# Designing a minibinder against a BFN domain protein

The starting design is a 90-residue minibinder, two helices joined by a glycine-rich linker, and it has no reliably predicted position on its target, a BFN domain-containing protein from Calditerrivibrio nitroreducens.

Target: MRQFKVKCVVKDPFISSYKVILESIDDSTLLPLPVGPFEAEAIFYVLSSLKKPRPMTYDLMTNILRQLGDVTVNRMFIDTFDDGIFTAKLELNHSGNTLIIDCRPSDGIALSLRMNYPIFIDEHVVQRKKCVSKSCLNEHEKALLEQILMDQEVTYL

Starting design: NRELYEELFEKLVEQFKEQMREMKKEFREQLKRVREEGGGGEAEELEKELRKLFKFNKEEFKDQLEIYIFVLKDYMEDMEEREERRRRRQ

Co-folded model of the target and the binder:
Amino acid sequence: MRQFKVKCVVKDPFISSYKVILESIDDSTLLPLPVGPFEAEAIFYVLSSLKKPRPMTYDLMTNILRQLGDVTVNRMFIDTFDDGIFTAKLELNHSGNTLIIDCRPSDGIALSLRMNYPIFIDEHVVQRKKCVSKSCLNEHEKALLEQILMDQEVTYL
Amino acid sequence: NRELYEELFEKLVEQFKEQMREMKKEFREQLKRVREEGGGGEAEELEKELRKLFKFNKEEFKDQLEIYIFVLKDYMEDMEEREERRRRRQ
């Protein structure tokens, strides 16, 4: 199991969908996860430190879990990637007993940002998804990026 | 697939070039207002802070572009895997 944190939420520029980008805490490995617009909004609000006047669904779920007193969430983990689908689980402690509950990765991530439990991903999932370092740009891509950023007009303003 | 990647990459680059042009335009307009409305030391300090903010925004823009290139590459891999699965089932 490798530990990841939420880096950002992006709208995919090529299709009408959103992705959460997870980043390994130990290196620069990234893993993109498809998420729905509802879950993307919930994740975005916490990452941006924005608050709505009324609680979102995940805020309510967090409040309920906190009120129960004898339940803690130990972690979320992603243990399967098959046919383009990630499978996630929540590991809970209830009165000293460990419970494993199936969840969507997007829901587990949205709750993790509110409840501050760690996210883990099985090494086999990381390898099957062909997750790559953020710096996997080829030389052509690097040259174009540098050209965009080092425009002389921008440099001499 | 390589041709598709190049087409999507060029579209992504053009979108980011346009965003960069807009960011530069906004910076120039803000800088002009600071110079016209400010006086002496106050204007000079505010201009210094504005240049710092622009540099920060440019670095965030770089990070964003790198992430979108990564998303494009991931999209291309997913498409190739879907096409391979479809062919094997036929």

All structures and binding effects here are model predictions, and experiments might disagree. Mutations always refer to the binder, and the residues they contact belong to the target.

## Glu49Gln/Phe54Tyr

Neither second-helix residue has defined contacts yet. The pair is predicted to stabilize the complex and becomes the running best. Gln49 has no lasting partner, but Tyr54 lies against Val154 and hydrogen bonds to the Gln152 backbone. The added hydroxyl may help anchor the target's tail.

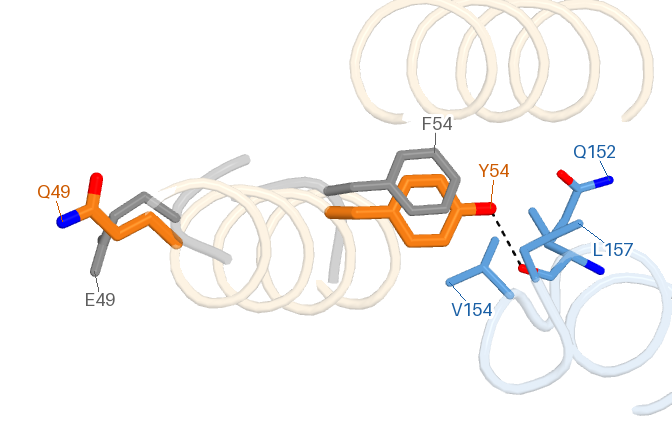
Phe54Tyr and Glu49Gln with target Gln152, Val154 and Leu157, showing old side chains in gray, new ones in orange and target residues in blue. Only one of the repeated predictions is pictured each time, with dashes for its possible hydrogen bonds; a bond that most other predictions lack is treated as absent in the text.

## Asp63Trp/Leu65Trp/Val71Arg

Asp63 has no regular contact, Leu65 grazes Leu145 and Ile148, and Val71 brushes Val10, Asp12 and Ile21. This variant is likely a setback for predicted binding and is dropped. Its placement becomes uncertain, perhaps because bulky rings and a new charge fit poorly against these largely aliphatic patches.

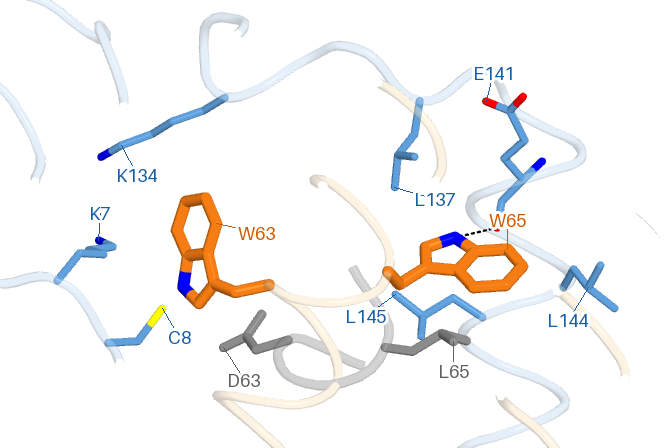
Leu65Trp and Asp63Trp, with target residues including Lys7, Leu137 and Leu145.

## Arg21Glu/Lys24Ala

On the first helix, Arg21 skims Gln152. Lys24 lies against Gln152 and Val154 and hydrogen bonds to Tyr156 and the backbones of Asp151 and Glu153. The computed outcome is a loss of binding, so the pair is rejected. No clear pose remains, suggesting that this particular design depends on the lysine's bonds or on positive charge near the acidic tail.

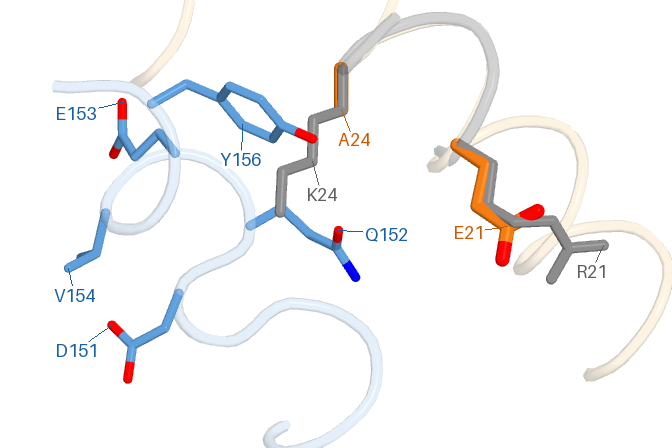
Lys24Ala and Arg21Glu beside target Asp151 through Val154 and Tyr156.

## Lys17Ile/Phe27Leu/Asp63Glu

Lys17 rests on Ile148, Phe27 covers Val154 and Leu157, and Asp63 remains unpartnered. Engineered into the running best, these mutations loosen predicted binding and are discarded. The pose is unresolved, and losing the ring over the tail is one possible cause.

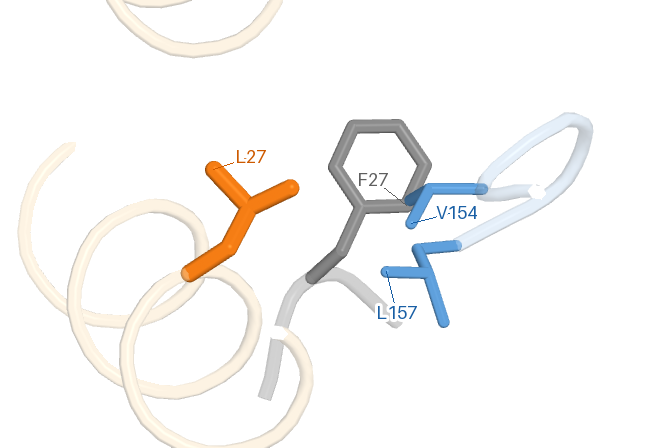
Phe27Leu with target Val154 and Leu157.

## Leu31Gln/Tyr54Arg/Tyr75Glu

Leu31 contacts Leu157, Tyr54 holds Gln152 and Val154, and Tyr75 leans on Ile15. Relative to the running best, the variant seems to strongly disfavor complex formation in the model and is set aside. It has no dependable placement, plausibly because polar or charged groups replace three hydrophobic contacts at once.

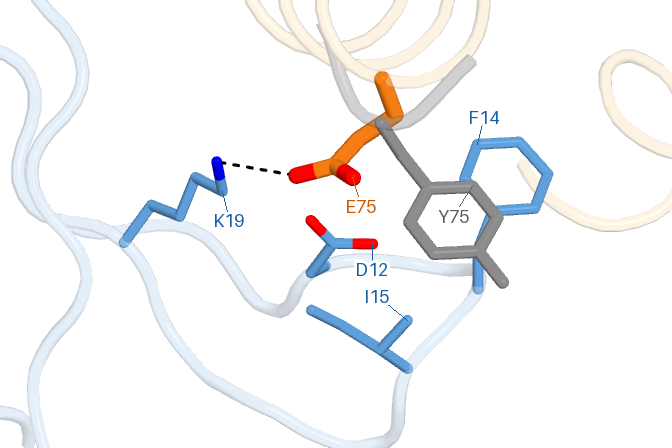
Tyr75Glu with target Asp12, Phe14, Ile15 and Lys19.

## Lys17Arg/Arg21Glu/Leu65Met

Lys17 meets Ile148, while Arg21 only grazes Gln152, as Leu65 does Leu145 and Ile148. Together the mutations stabilize the modelled complex and are carried forward. Met65 now packs against Leu145, Ile148 and Leu149, and Phe16 and Met20 join Arg17 on Ile148. Flexible methionine may suit this helical surface well enough to offset placing Glu21 near the like-charged Glu153.

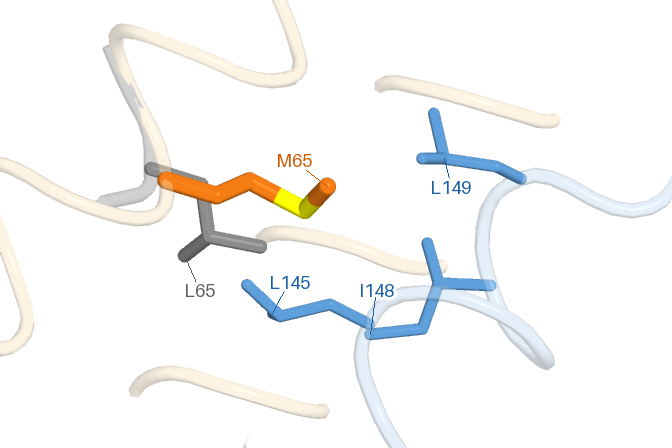
Leu65Met with target Leu145, Ile148 and Leu149.

## Lys58Glu/Glu66Gly/Phe70Tyr

Lys58 lies on Leu149 and forms a salt bridge with Asp151, Glu66 contacts Leu137, and Phe70 sits among Ile21, Leu30 and Pro32. The variant is likely a major setback for modelled binding and is not kept. Its pose is undefined. Charge reversal, a helix-weakening glycine and a hydroxyl in a nonpolar site could each contribute.

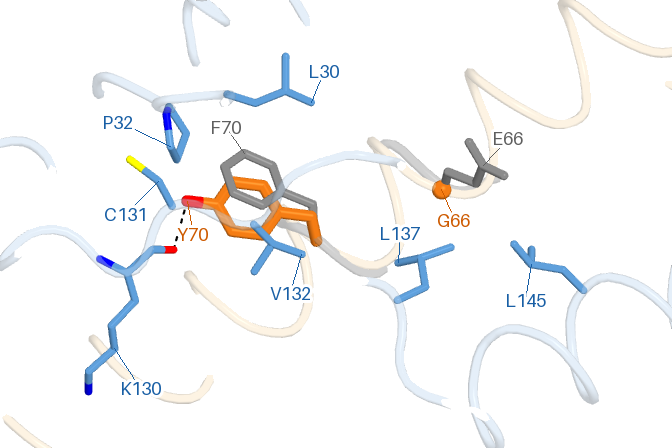
Phe70Tyr and Glu66Gly, with target residues including Leu30, Pro32, Val132 and Leu137.

## Lys24Ala/Val71Leu/Glu77Gln

Lys24 now touches Asp151 and Val154 and pairs with Glu153, Val71 contacts Asp12 and Phe14, and Glu77 has no consistent partner. The predicted outcome is a gain in binding, making this the running best. Ala24 sits against Gln152, Leu71 keeps valine's partners, and Gln77 brushes Arg128 and Val132. Elsewhere, Arg17 pairs with Asp151 and Arg51 bonds to the Val154 backbone. Leucine may fill its site better, and Lys24 appears dispensable in this background.

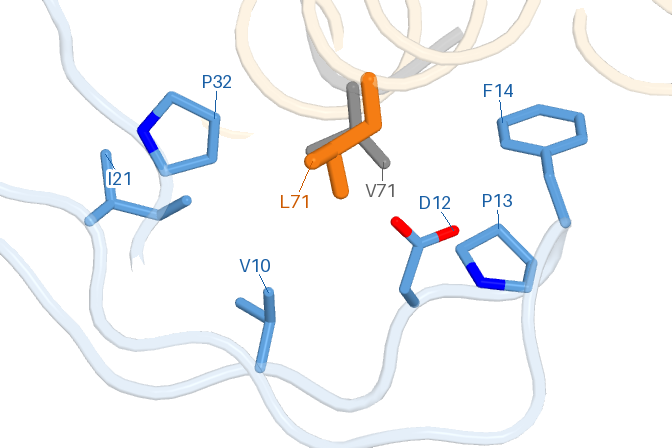
Val71Leu, with target residues including Val10, Asp12, Phe14 and Ile21.

## Phe27Leu/Lys58Gly/Leu71Glu/Arg85Tyr

Phe27 covers Val154, and Leu71 meets Asp12 and Phe14. Lys58 bonds to the Leu149 backbone and forms a salt bridge with Glu153, as Arg85 does with Asp83. Built into the running best, these mutations greatly loosen predicted binding and are abandoned. The binder cannot be placed reliably, probably because it loses two salt bridges and puts an acid beside Asp12.

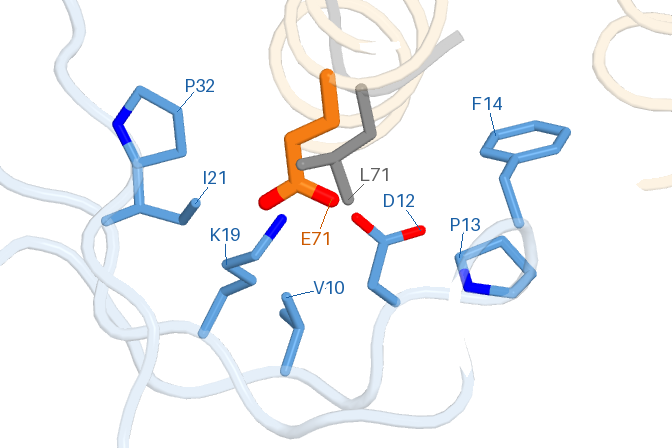
Leu71Glu laid onto the earlier design's pose, with target residues including Asp12, Phe14 and Ile21.

## Arg51Met/Lys58Val/Phe70Gly

Arg51 bonds to the backbones of Val154 and Leu157, Lys58 holds Leu149 and Glu153, and Phe70 contacts Leu30, Pro32 and Val132. Compared with the running best, the variant seems to sharply disfavor the computed complex and is rejected. No settled pose emerges. Glycine presumably leaves a cavity where the ring was, and valine cannot replace lysine's charge.

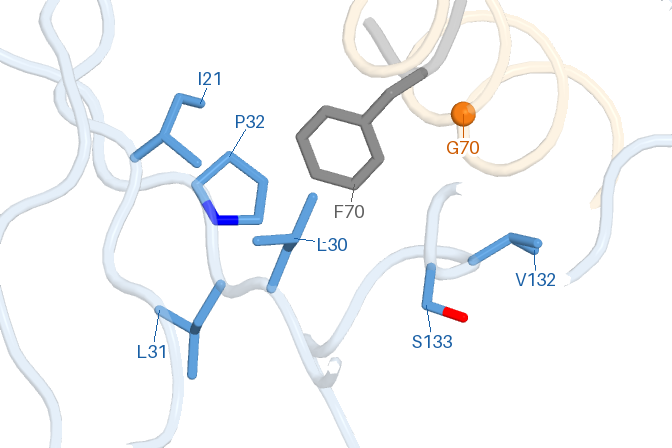
Phe70Gly, with target residues including Ile21, Leu30, Pro32 and Val132.

## Arg51Glu/Tyr68Thr/Arg85Lys

Arg51 bonds to the tail's backbone, Tyr68 rests on Pro13, and Arg85 pairs with Asp83. The mutations leave the predicted complex about equally stable, and the running best stands. Glu51 loses the bonds, Thr68 contacts Phe14, and Lys85 keeps the salt bridge. Either Arg51 contributes little or the other mutations compensate.

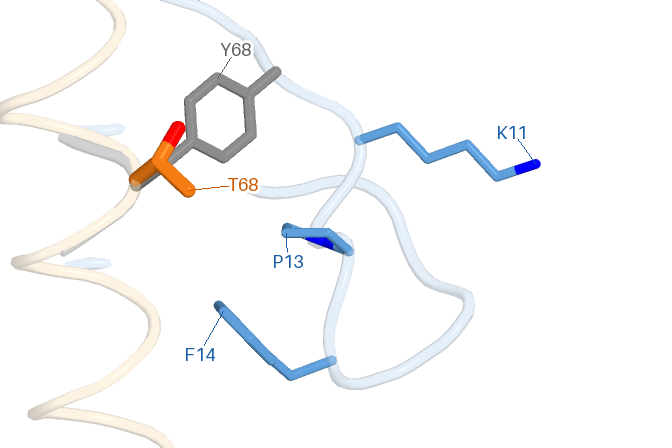
Tyr68Thr with target Lys11, Pro13 and Phe14.

## Phe27His/Leu31Val

Phe27 lies on Val154, and Leu31 just reaches Leu157. The pair is likely a wash for predicted binding and is not adopted. His27 still covers Val154 and adds packing and a hydrogen bond with Tyr156, which Val31 grazes. These gains may balance the lost bonds of Arg17 to Asp151 and Arg51 to Val154.

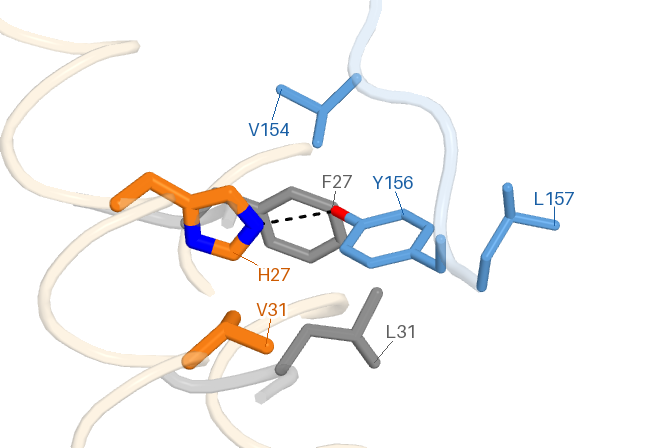
Phe27His and Leu31Val with target Val154, Tyr156 and Leu157.

## Glu21Arg/Arg35Gln/Phe61Leu

Glu21 brushes Gln152, Arg35 bonds to the Leu157 backbone, and Phe61 skims Leu149. The modelled outcome is a loss of binding, and the variant is dropped. Arg21 gains nothing, Gln35 and Leu61 lose their contacts, and Arg28 and Arg51 also give up tail contacts. A looser hold on the target's end may be responsible.

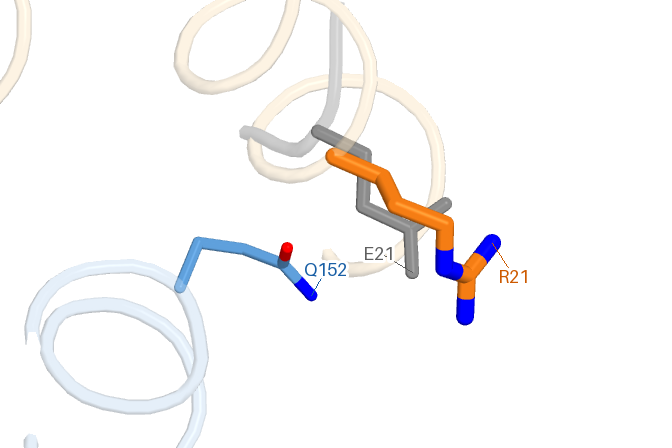
Glu21Arg with target Gln152.

## Met20Leu/Leu71Val

Met20 contacts Ile148 and Gln152, and Leu71 contacts Asp12 and Phe14. Introduced into the running best, the pair markedly loosens predicted binding and is discarded. Leu20 adds Leu149, but Phe16 and Met65 both lose Ile148, and Val71 retains only Phe14. Branched Leu20 may disturb its neighbors, though contacts are gained elsewhere and the size of the loss is not fully explained.

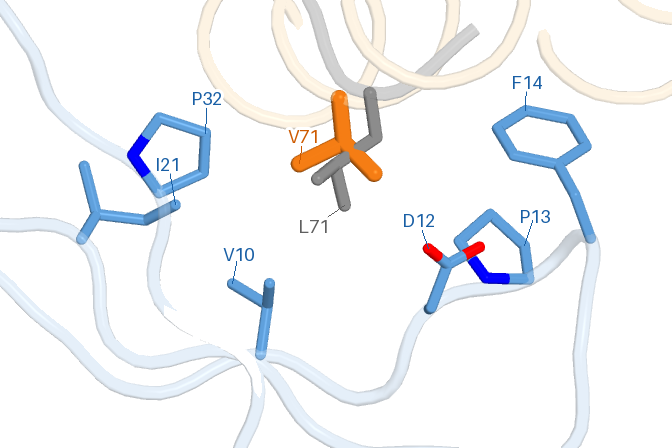
Leu71Val, with target residues including Asp12, Pro13 and Phe14.

## Lys62Arg/Tyr68Thr/Ile69Val/Arg85Lys

Lys62 pairs with Glu146 and lies on Leu149, Tyr68 rests on Pro13, Ile69 touches Leu137 and Leu145, and Arg85 pairs with Asp83. Relative to the running best, the variant seems to favor complex formation in the model and is kept. Arg62 and Lys85 preserve their contacts, Thr68 meets Phe14, and Val69 retains only Leu137. The contacts do not explain the gain, and no single mutation can be credited.

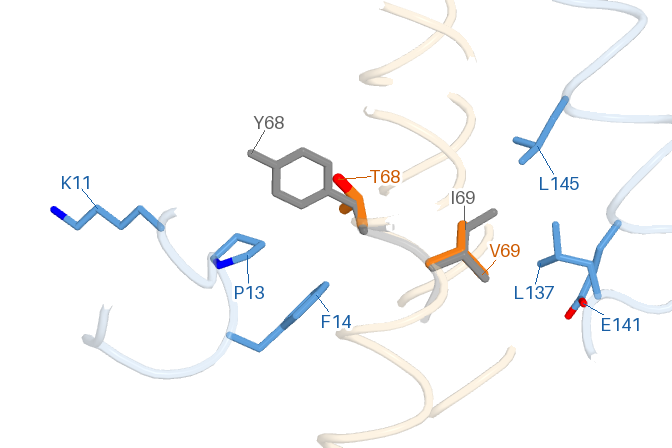
Ile69Val and Tyr68Thr, with target residues including Pro13, Phe14, Leu137 and Leu145.

## What the target asks of a binder

That last variant is the best overall, with a confidently modelled interface and far better predicted binding than the start.

Final design: NRELYEELFEKLVEQFREQMEEMAKEFREQLKRVREEGGGGEAEELEKQLRKLYKFNKEEFRDQMEITVFLLKDYMQDMEEREEKRRRRQ

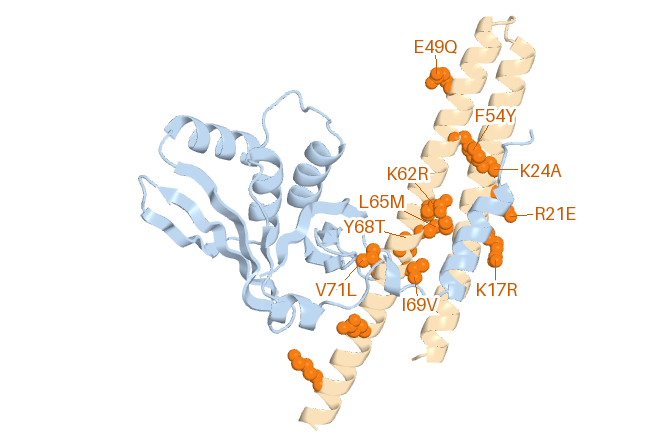
The whole final complex, with the target in pale blue, the binder in pale orange and side chains that differ from the start as orange spheres.

The predictions favor a hydrophobic center, although grouped mutations leave individual roles uncertain. Binder Phe16, Met20 and Met65 cover the target helix around Leu145, Ile148 and Leu149. Phe70 fits among target Ile21, Leu30, Pro32 and Val132, while Leu71 and Tyr75 meet the Phe14 loop.

Along the target's tail, they favor binder Tyr54 for packing and backbone bonding, a ring at position 27, and possibly the long reach of Arg35. Positive side chains at binder positions 58, 62 and 85 match target Glu153, Glu146 and Asp83.

Variants that charge position 71, replace Lys58 or Phe70, put leucine at 27, or combine Leu20 with Val71 all fare worse in the predictions, so these are the changes to avoid.